The target is a CENP-V/GFA domain-containing protein from Pleosporineae: MTDPAPTKPPLPVFDPQNCQTYPASCHCGIVQYSVLLSPPLAESKVVSCNCSICTRNGYLLVYPERSQLQVKSGEEMLRGYSFGRKRNLHRFCGSCGSAVWFDPRMAEFGDAPPDLLGVNVRMLHGVKVEELDVVHVEDTNL

The starting binder is a 72-residue minibinder: GEAELQAAIAEARRKMLAKRRAVYERWRAAKAQGDPDAPDAMSEREYQWETFLINLQFNFRRNRLEEEAERQ

A model of the two together, with the target as the first chain:
């Protein structure tokens, strides 16, 4: 256990009475998936990170558990990119290049549950980006 | 070098833990008084969110430090 304050962040409360499933796809449509979010996206805070890969990919991120994302088709077209110490596996469509989500490989790196993905909400269908509650996260103040 | 990287990560972790402790103490104080409407009261959802963001900030910082070290 890591210190006198709780060492695990408290989990976002998943409420089955306040959730919504969003269809999602890459631009070309080969990779089709769904993302279950609680609370629904309109009630969620969405993370914008200033790191170079997040900036270049235009990520607007939510962090569901791995089981809340389900690939429906096109998994064979998904490619992976990692850099540095290879903690994050960034998935993208091998046909159109759409950046769909990244996998921080939490279990492999010994991080405590839950096992989260960083999901790019730009690929979710029906999303009005200008209506999102975006929180900008910068690493420079640590 | 590697020693400098690990020192920078350790410093960032120390700052992250200090921020988390401050958020926890604020939330705990509000719960101990039993008055969720007090000024500066912090709901459980706000506590969960702030703590989550602090952890994300550290992860982003560590990734950047590691990326910079790998570029030689």
């Amino acid at each position: 256990m890591t210190d006198p304050a709780p060492t695990k962040p408290p989990l976002p409360v998943f409420d089955p009475q306040n959730c919504q499933t969003y269809p999602a796809s890459c631009h070309c449509g080969i990779v089709q998936y769904s993302v279950l979010l609680s609370p629904p996206l309109a009630e969620s805070k969405v993370v914008s990170c200033n790191c170079s890969i997040c900036t270049r990919n235009g990520y607007l991120l939510v962090y569901p558990e791995r089981s809340q994302l389900q690939v429906k088709s096109g998994e064979e077209m998904l490619r992976g990119y990692s850099f540095g110490r290879k903690r994050n596996l960034h998935r993208f469509c091998g046909s159109c290049g759409s950046a769909v989500w990244f996998d921080p490989r939490m279990a492999e790196f010994g991080d405590a549950p839950p096992d989260l993905l960083g999901v790019n909400v730009r690929m979710l269908h029906g999303v009005k980006v200008e209506e999102l509650d975006v929180v900008h996260v910068e690493d420079t103040n640590l | 070098g590697e020693a400098e990287l690990q020192a920078a990560i350790a410093e960032a972790r120390r700052k992250m833990l200090a921020k988390r402790r401050a958020v926890y103490e604020r939330w705990r104080a509000a719960k101990a008084q039993g008055d969720p409407d007090a000024p500066d009261a912090m709901s459980e959802r706000e506590y969960q969110w702030e703590t989550f963001l602090i952890n994300l900030q550290f992860n982003f910082r560590r990734n950047r430090l590691e990326e910079e070290a790998e570029r030689q």

The binder's second helix lies across a greasy patch formed by target Val47, Cys49, Tyr63, Leu116 and Val137, and reaches a basic loop carrying Arg85 and Arg87. Its first helix meets the target's proline-rich N-terminus, and both helices touch the C-terminal tail, which ends at Leu142.

All structures and binding changes here are computed, not measured. Each design mutates the parent, meaning the best binder so far.

Binder Arg61 rests on target Asp139 and Leu142, while binder Asn63 grazes target Arg87 and Asn88. How does R61Q+N63D alter the interaction?

Result: It is predicted to strengthen, and this design becomes the parent. Gln61 stays on Asp139, and Asp63 hydrogen-bonds to Asn88. An acid may suit the basic loop, though either mutation could be responsible.

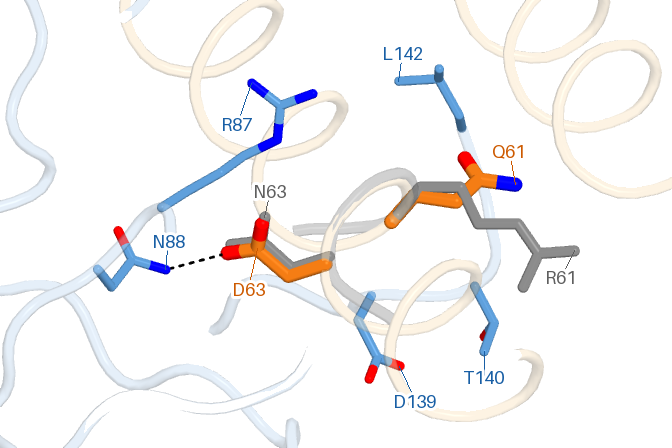
R61Q+N63D near target Asn88 and Asp139, with old side chains gray, new ones orange and target residues blue. Dashes in these pictures mark polar contacts in a single prediction; a bond that most other predictions lack is treated as absent in the text.

Binder Arg20 hydrogen-bonds to the target backbone at Pro6 and Thr7, and binder Leu56 sits on target Val47 and Tyr63. With R20K+L56N, is it true that the binder no longer matches its parent?

Result: True, predicted binding is far weaker. The binder shifts pose, Lys20 has no steady partner, and Asn56 lands on target Phe102. A polar amide probably suits the greasy patch poorly.

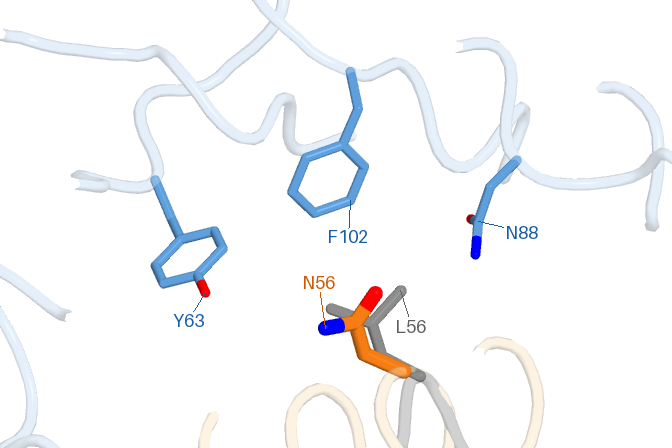
L56N with target Tyr63 and Phe102, the parent overlaid on the new pose.

Binder Asn55 touches target Pro9. Would N55W be a gain or a loss?

Result: A predicted gain, and it is carried forward. Trp55 keeps Pro9 and adds target Met106 and Leu116. The broad indole ring likely covers hydrophobic surface that asparagine cannot reach.

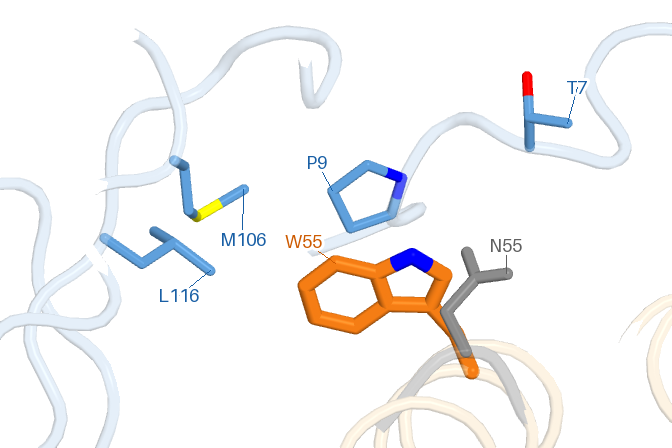
N55W with target Pro9, Met106 and Leu116.

Binder Arg20 now bonds to the backbone of target Ala5, Pro6 and Lys8, and binder Arg62 lies against target Arg87 despite their like charges. If the parent acquires R20L+R62K, which way does binding move?

Result: Downward, by prediction. Neither replacement holds a steady contact, and binder Glu66 loses its salt bridge to Arg87. Leucine's side chain cannot hydrogen-bond, which may be part of the cost.

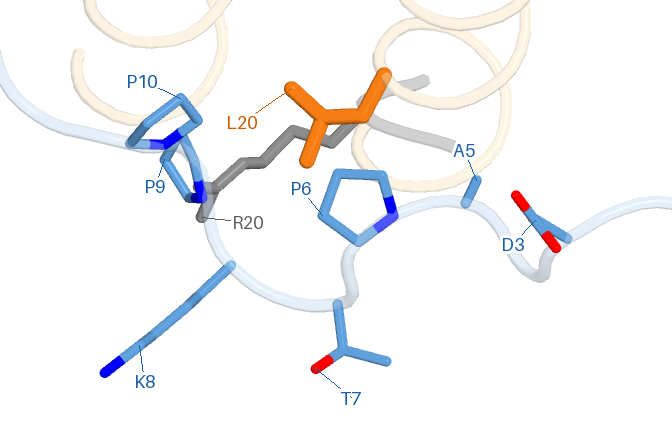
R20L beside target Ala5, Pro6 and Lys8.

In the first helix, binder Leu5 brushes target Arg85 and binder Leu17 leans on target Pro6. What does L5Y+L17P do to the interaction?

Result: The modelled interaction weakens. Tyr5 settles against Arg85, but Pro17 loses Pro6, and binder Lys15 and Met16 release target Leu142. Proline plausibly distorts the helix.

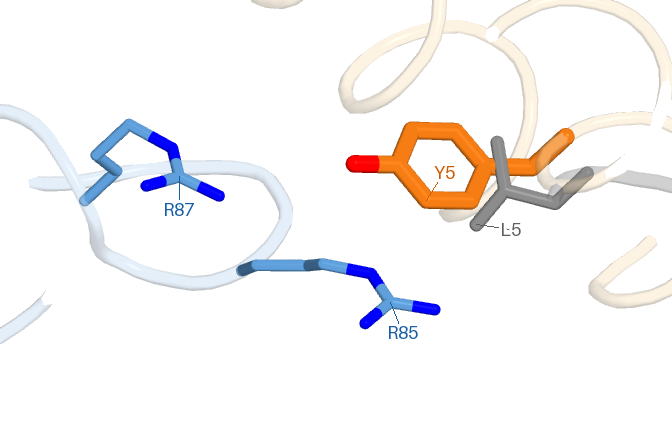
L5Y with target Arg85 and Arg87.

Binder Phe60 covers target Cys49, Val137 and Asp139, and binder Arg62 adjoins target Arg87. Is it true that F60E+R62L binds less well than the parent?

Result: True, and the predicted drop is large. The binder has no reliable placement, so its contacts cannot be read. Putting a carboxylate on greasy surface near an aspartate is a plausible cause.

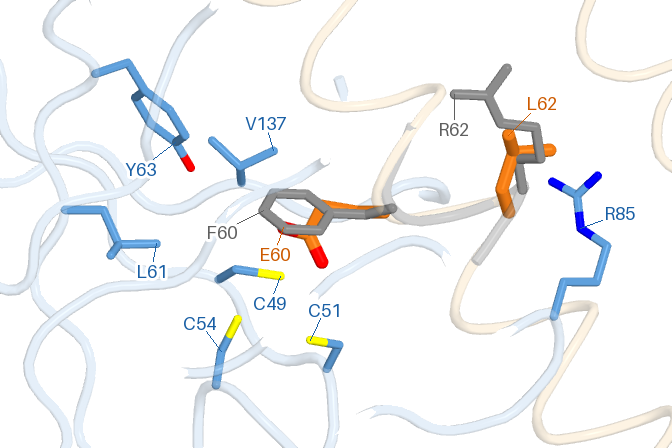
F60E+R62L with target Cys49, Arg85 and Val137.

Binder Trp55 spans target Pro9, Met106 and Leu116. Is W55S a gain or a loss?

Result: A large predicted loss. Ser55 reaches only Pro9, as asparagine did, supporting the idea that this position needs hydrophobic bulk.

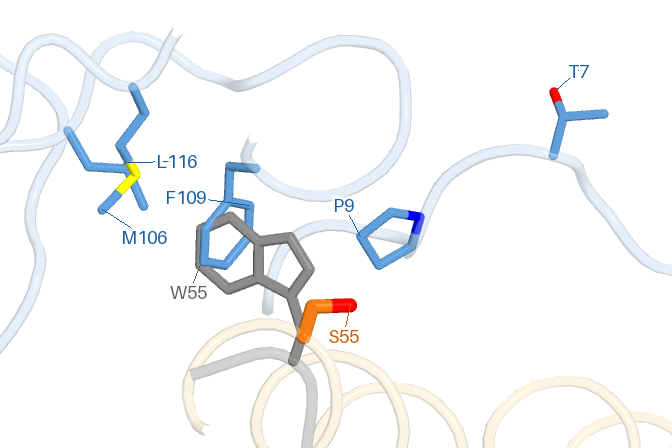
W55S with target Pro9, Met106 and Leu116.

Binder Tyr47 has no steady partner in this parent, while binder Arg62 touches target Arg87. Where would Y47H+R62Y take binding?

Result: Far downward, in the prediction, with no trustworthy pose. The contacts offer no explanation, although all three designs replacing Arg62 have lost ground, each alongside another mutation.

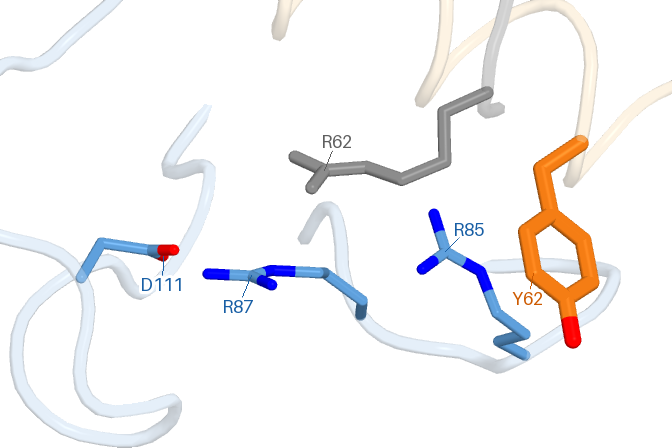
R62Y with target Arg85, Arg87 and Asp111.

Binder Arg64 lies along target Asp139 and Thr140. How does R64K affect the interaction?

Result: It is predicted to stay about the same, so the parent stands. Lys64 forms a salt bridge with Asp139, suggesting that either positive side chain serves.

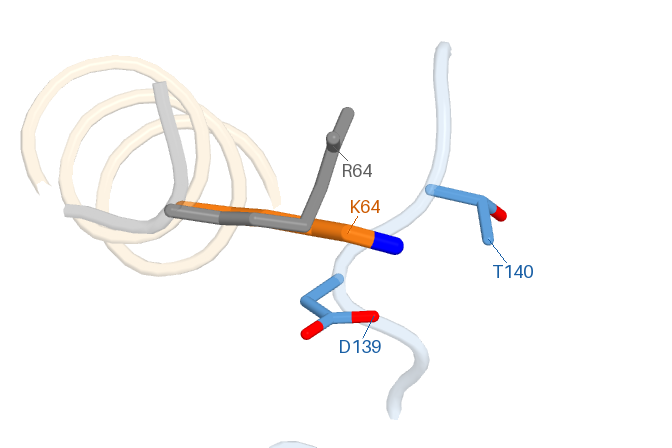
R64K with target Asp139 and Thr140.

Binder Thr51 touches target Pro10, and binder Glu70 meets target Gly84 and forms a salt bridge with Arg85. Is it true that T51A+E70W falls short of the parent?

Result: False, it is predicted to bind better and becomes the parent. Ala51 keeps Pro10, Trp70 lies on target Phe83 and Gly84, and binder Glu67 gains a hydrogen bond to target Ser52. Aromatic packing may outweigh the lost salt bridge, but alanine, which favors helices, could also contribute.

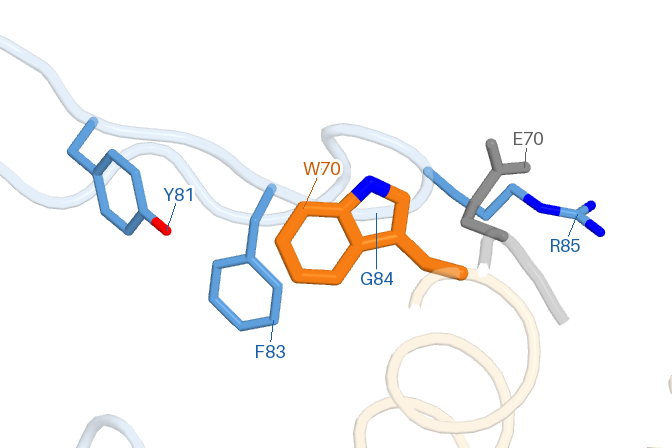
E70W with target Phe83, Gly84 and Arg85.

Binder Leu56 nestles against target Val47 and Tyr63. Would L56F count as a gain or a loss?

Result: A large loss, as modelled. Phe56 keeps both partners and adds target Val137, yet the first helix loses contacts at both target termini. The ring may be too bulky for the binder to seat properly.

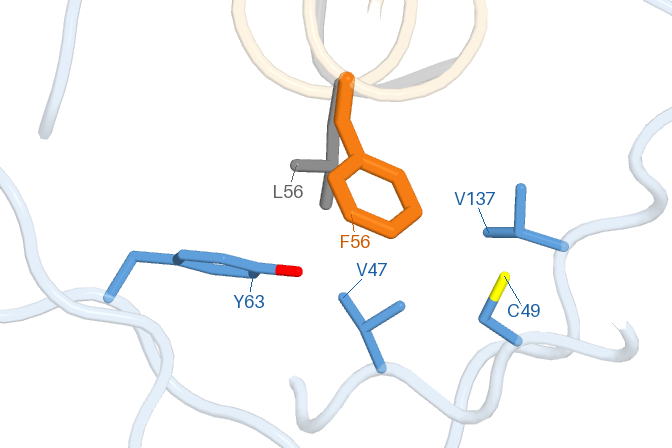
L56F with target Val47, Tyr63 and Val137.

Binder Gln57 touches target Val137 and Leu142 and bonds to the backbone of Glu138 and Thr140. Binder Glu66 meets target Arg85 and pairs with Arg87. Which way does Q57P+E66R move binding?

Result: Steeply downward, by prediction, with no dependable pose. Proline could kink the main binding helix, and arginine could repel the basic loop. Either might suffice.

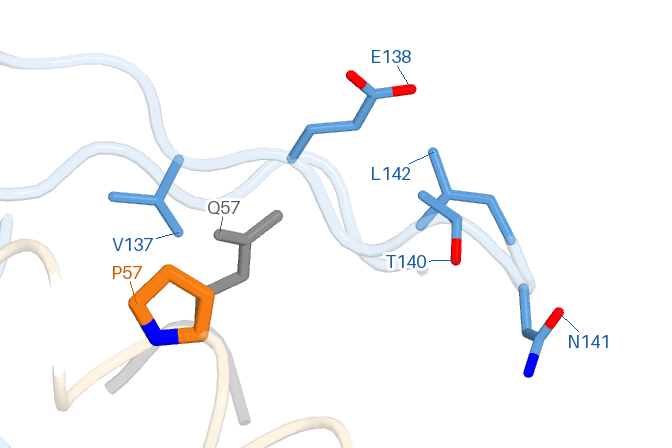
Q57P with target Val137, Glu138 and Thr140.

Binder Arg20 bonds to the backbone of target Ala5, Pro6 and Lys8 and rests on Pro6 and Pro10. How does R20K alone change the interaction?

Result: Hardly at all, in the model, and it is not kept. Lys20 retains only the bond to Pro6, so the fuller network seems dispensable. This points to L56N as the main problem in the earlier pair, though the parent has since changed.

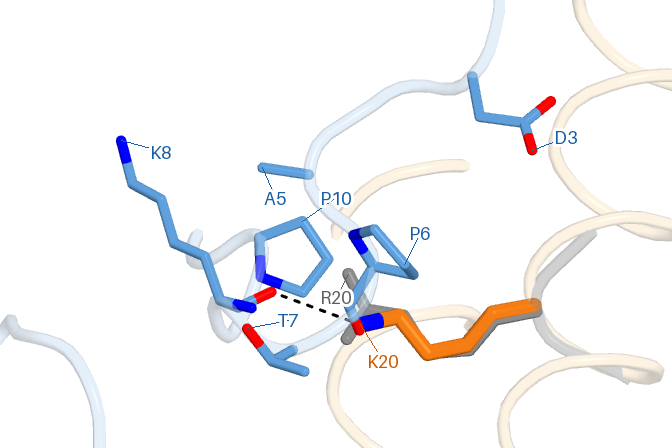
R20K with target Ala5, Pro6 and Lys8.

Binder Tyr47 still lacks a steady contact. Is it true that Y47R makes a weaker binder?

Result: False, predicted binding is about level, and the parent stays. Arg47 finds no lasting partner either, so this position probably contributes little.

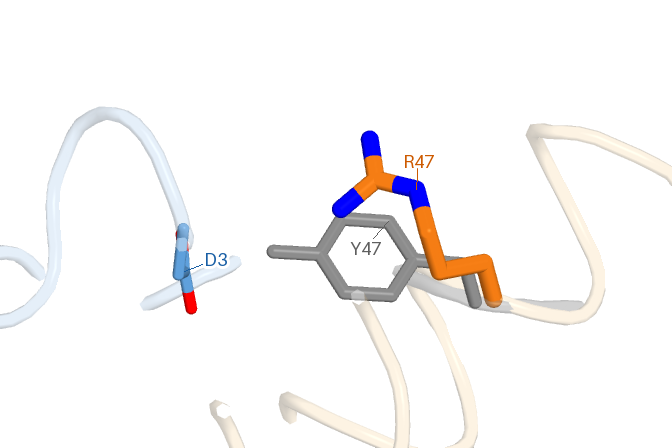
Y47R with target Asp3.

Binder Glu67 hydrogen-bonds to target Ser52 and touches Phe83, while binder Tyr47 remains unengaged. Is Y47L+E67I a gain or a loss?

Result: A predicted loss. Leu47 makes no steady contact, and Ile67 keeps Phe83 but cannot bond to Ser52. Since position 47 tolerates arginine, E67I is the likelier cause.

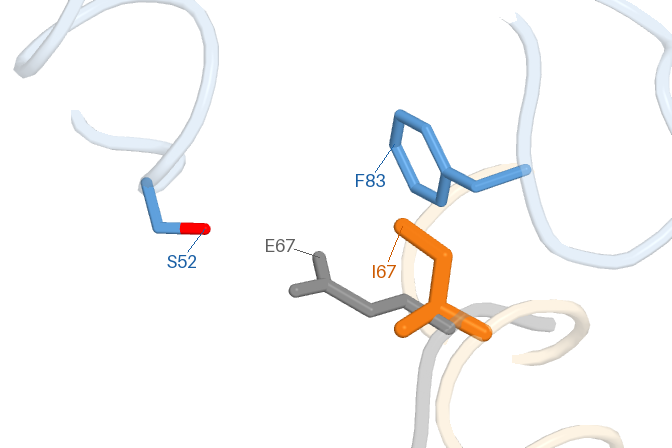
E67I with target Ser52 and Phe83.

Binder Glu2 forms a salt bridge with target Arg85. Binder Gln61 touches target Asp139, Thr140 and Leu142, bonding to the last one's backbone. In which direction would E2K+Q61K shift binding?

Result: Downward, the model suggests. Lys2 loses Arg85, as expected for like charges. Lys61 keeps the backbone bond but drops Thr140, and binder Met16 and Phe58 leave Leu142. Both mutations may share the cost.

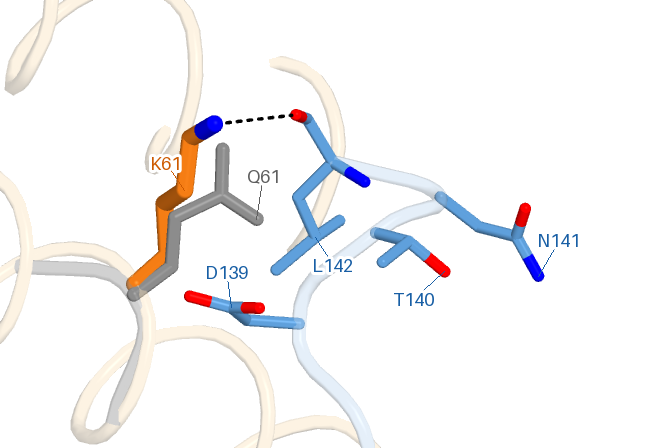
Q61K with target Asp139, Thr140 and Leu142.

Binder Ala12 only skims target Leu142. What does A12L do to the interaction?

Result: It leaves the predicted interaction essentially unaltered and is not kept. Leu12 reaches Leu142 while binder Met16 and Gln61 stop packing against it, so contacts appear simply to be traded.

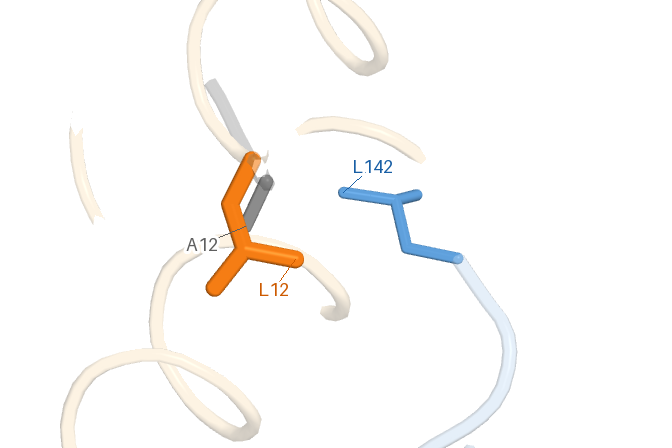
A12L with target Leu142.

The best design carries T51A+N55W+R61Q+N63D+E70W. It has a confidently modelled interface and is predicted to bind far better than the start: GEAELQAAIAEARRKMLAKRRAVYERWRAAKAQGDPDAPDAMSEREYQWEAFLIWLQFNFQRDRLEEEAWRQ

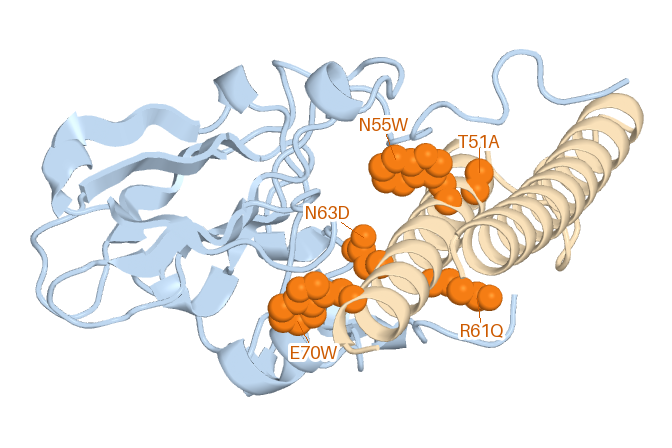
The final complex, with the target pale blue, the binder pale orange and side chains that differ from the start as orange spheres.

The predictions favor a hydrophobic center on the binder's second helix. The clearest preferences are a large aromatic at 55, over target Pro9, Met106 and Leu116, and leucine at 56, against target Val47 and Tyr63. Binder Phe52 and Phe60 complete this center, though neither was tested alone.

At the edges, the evidence comes mostly from paired mutations. Around the target's basic loop, the favored binder has acids at 2, 63, 66 and 67, tryptophan at 70 and, despite its charge, arginine at 62. Along the target's tail, it has hydrogen-bonding glutamines at 57 and 61. Binder positions 20 and 64 accept lysine or arginine, and 12 and 47 show some freedom.

The predictions argue against prolines within the helices, small or polar side chains in the greasy center, extra bulk at 56, and swapping the acids that face target Arg85 and Arg87 for positive charges.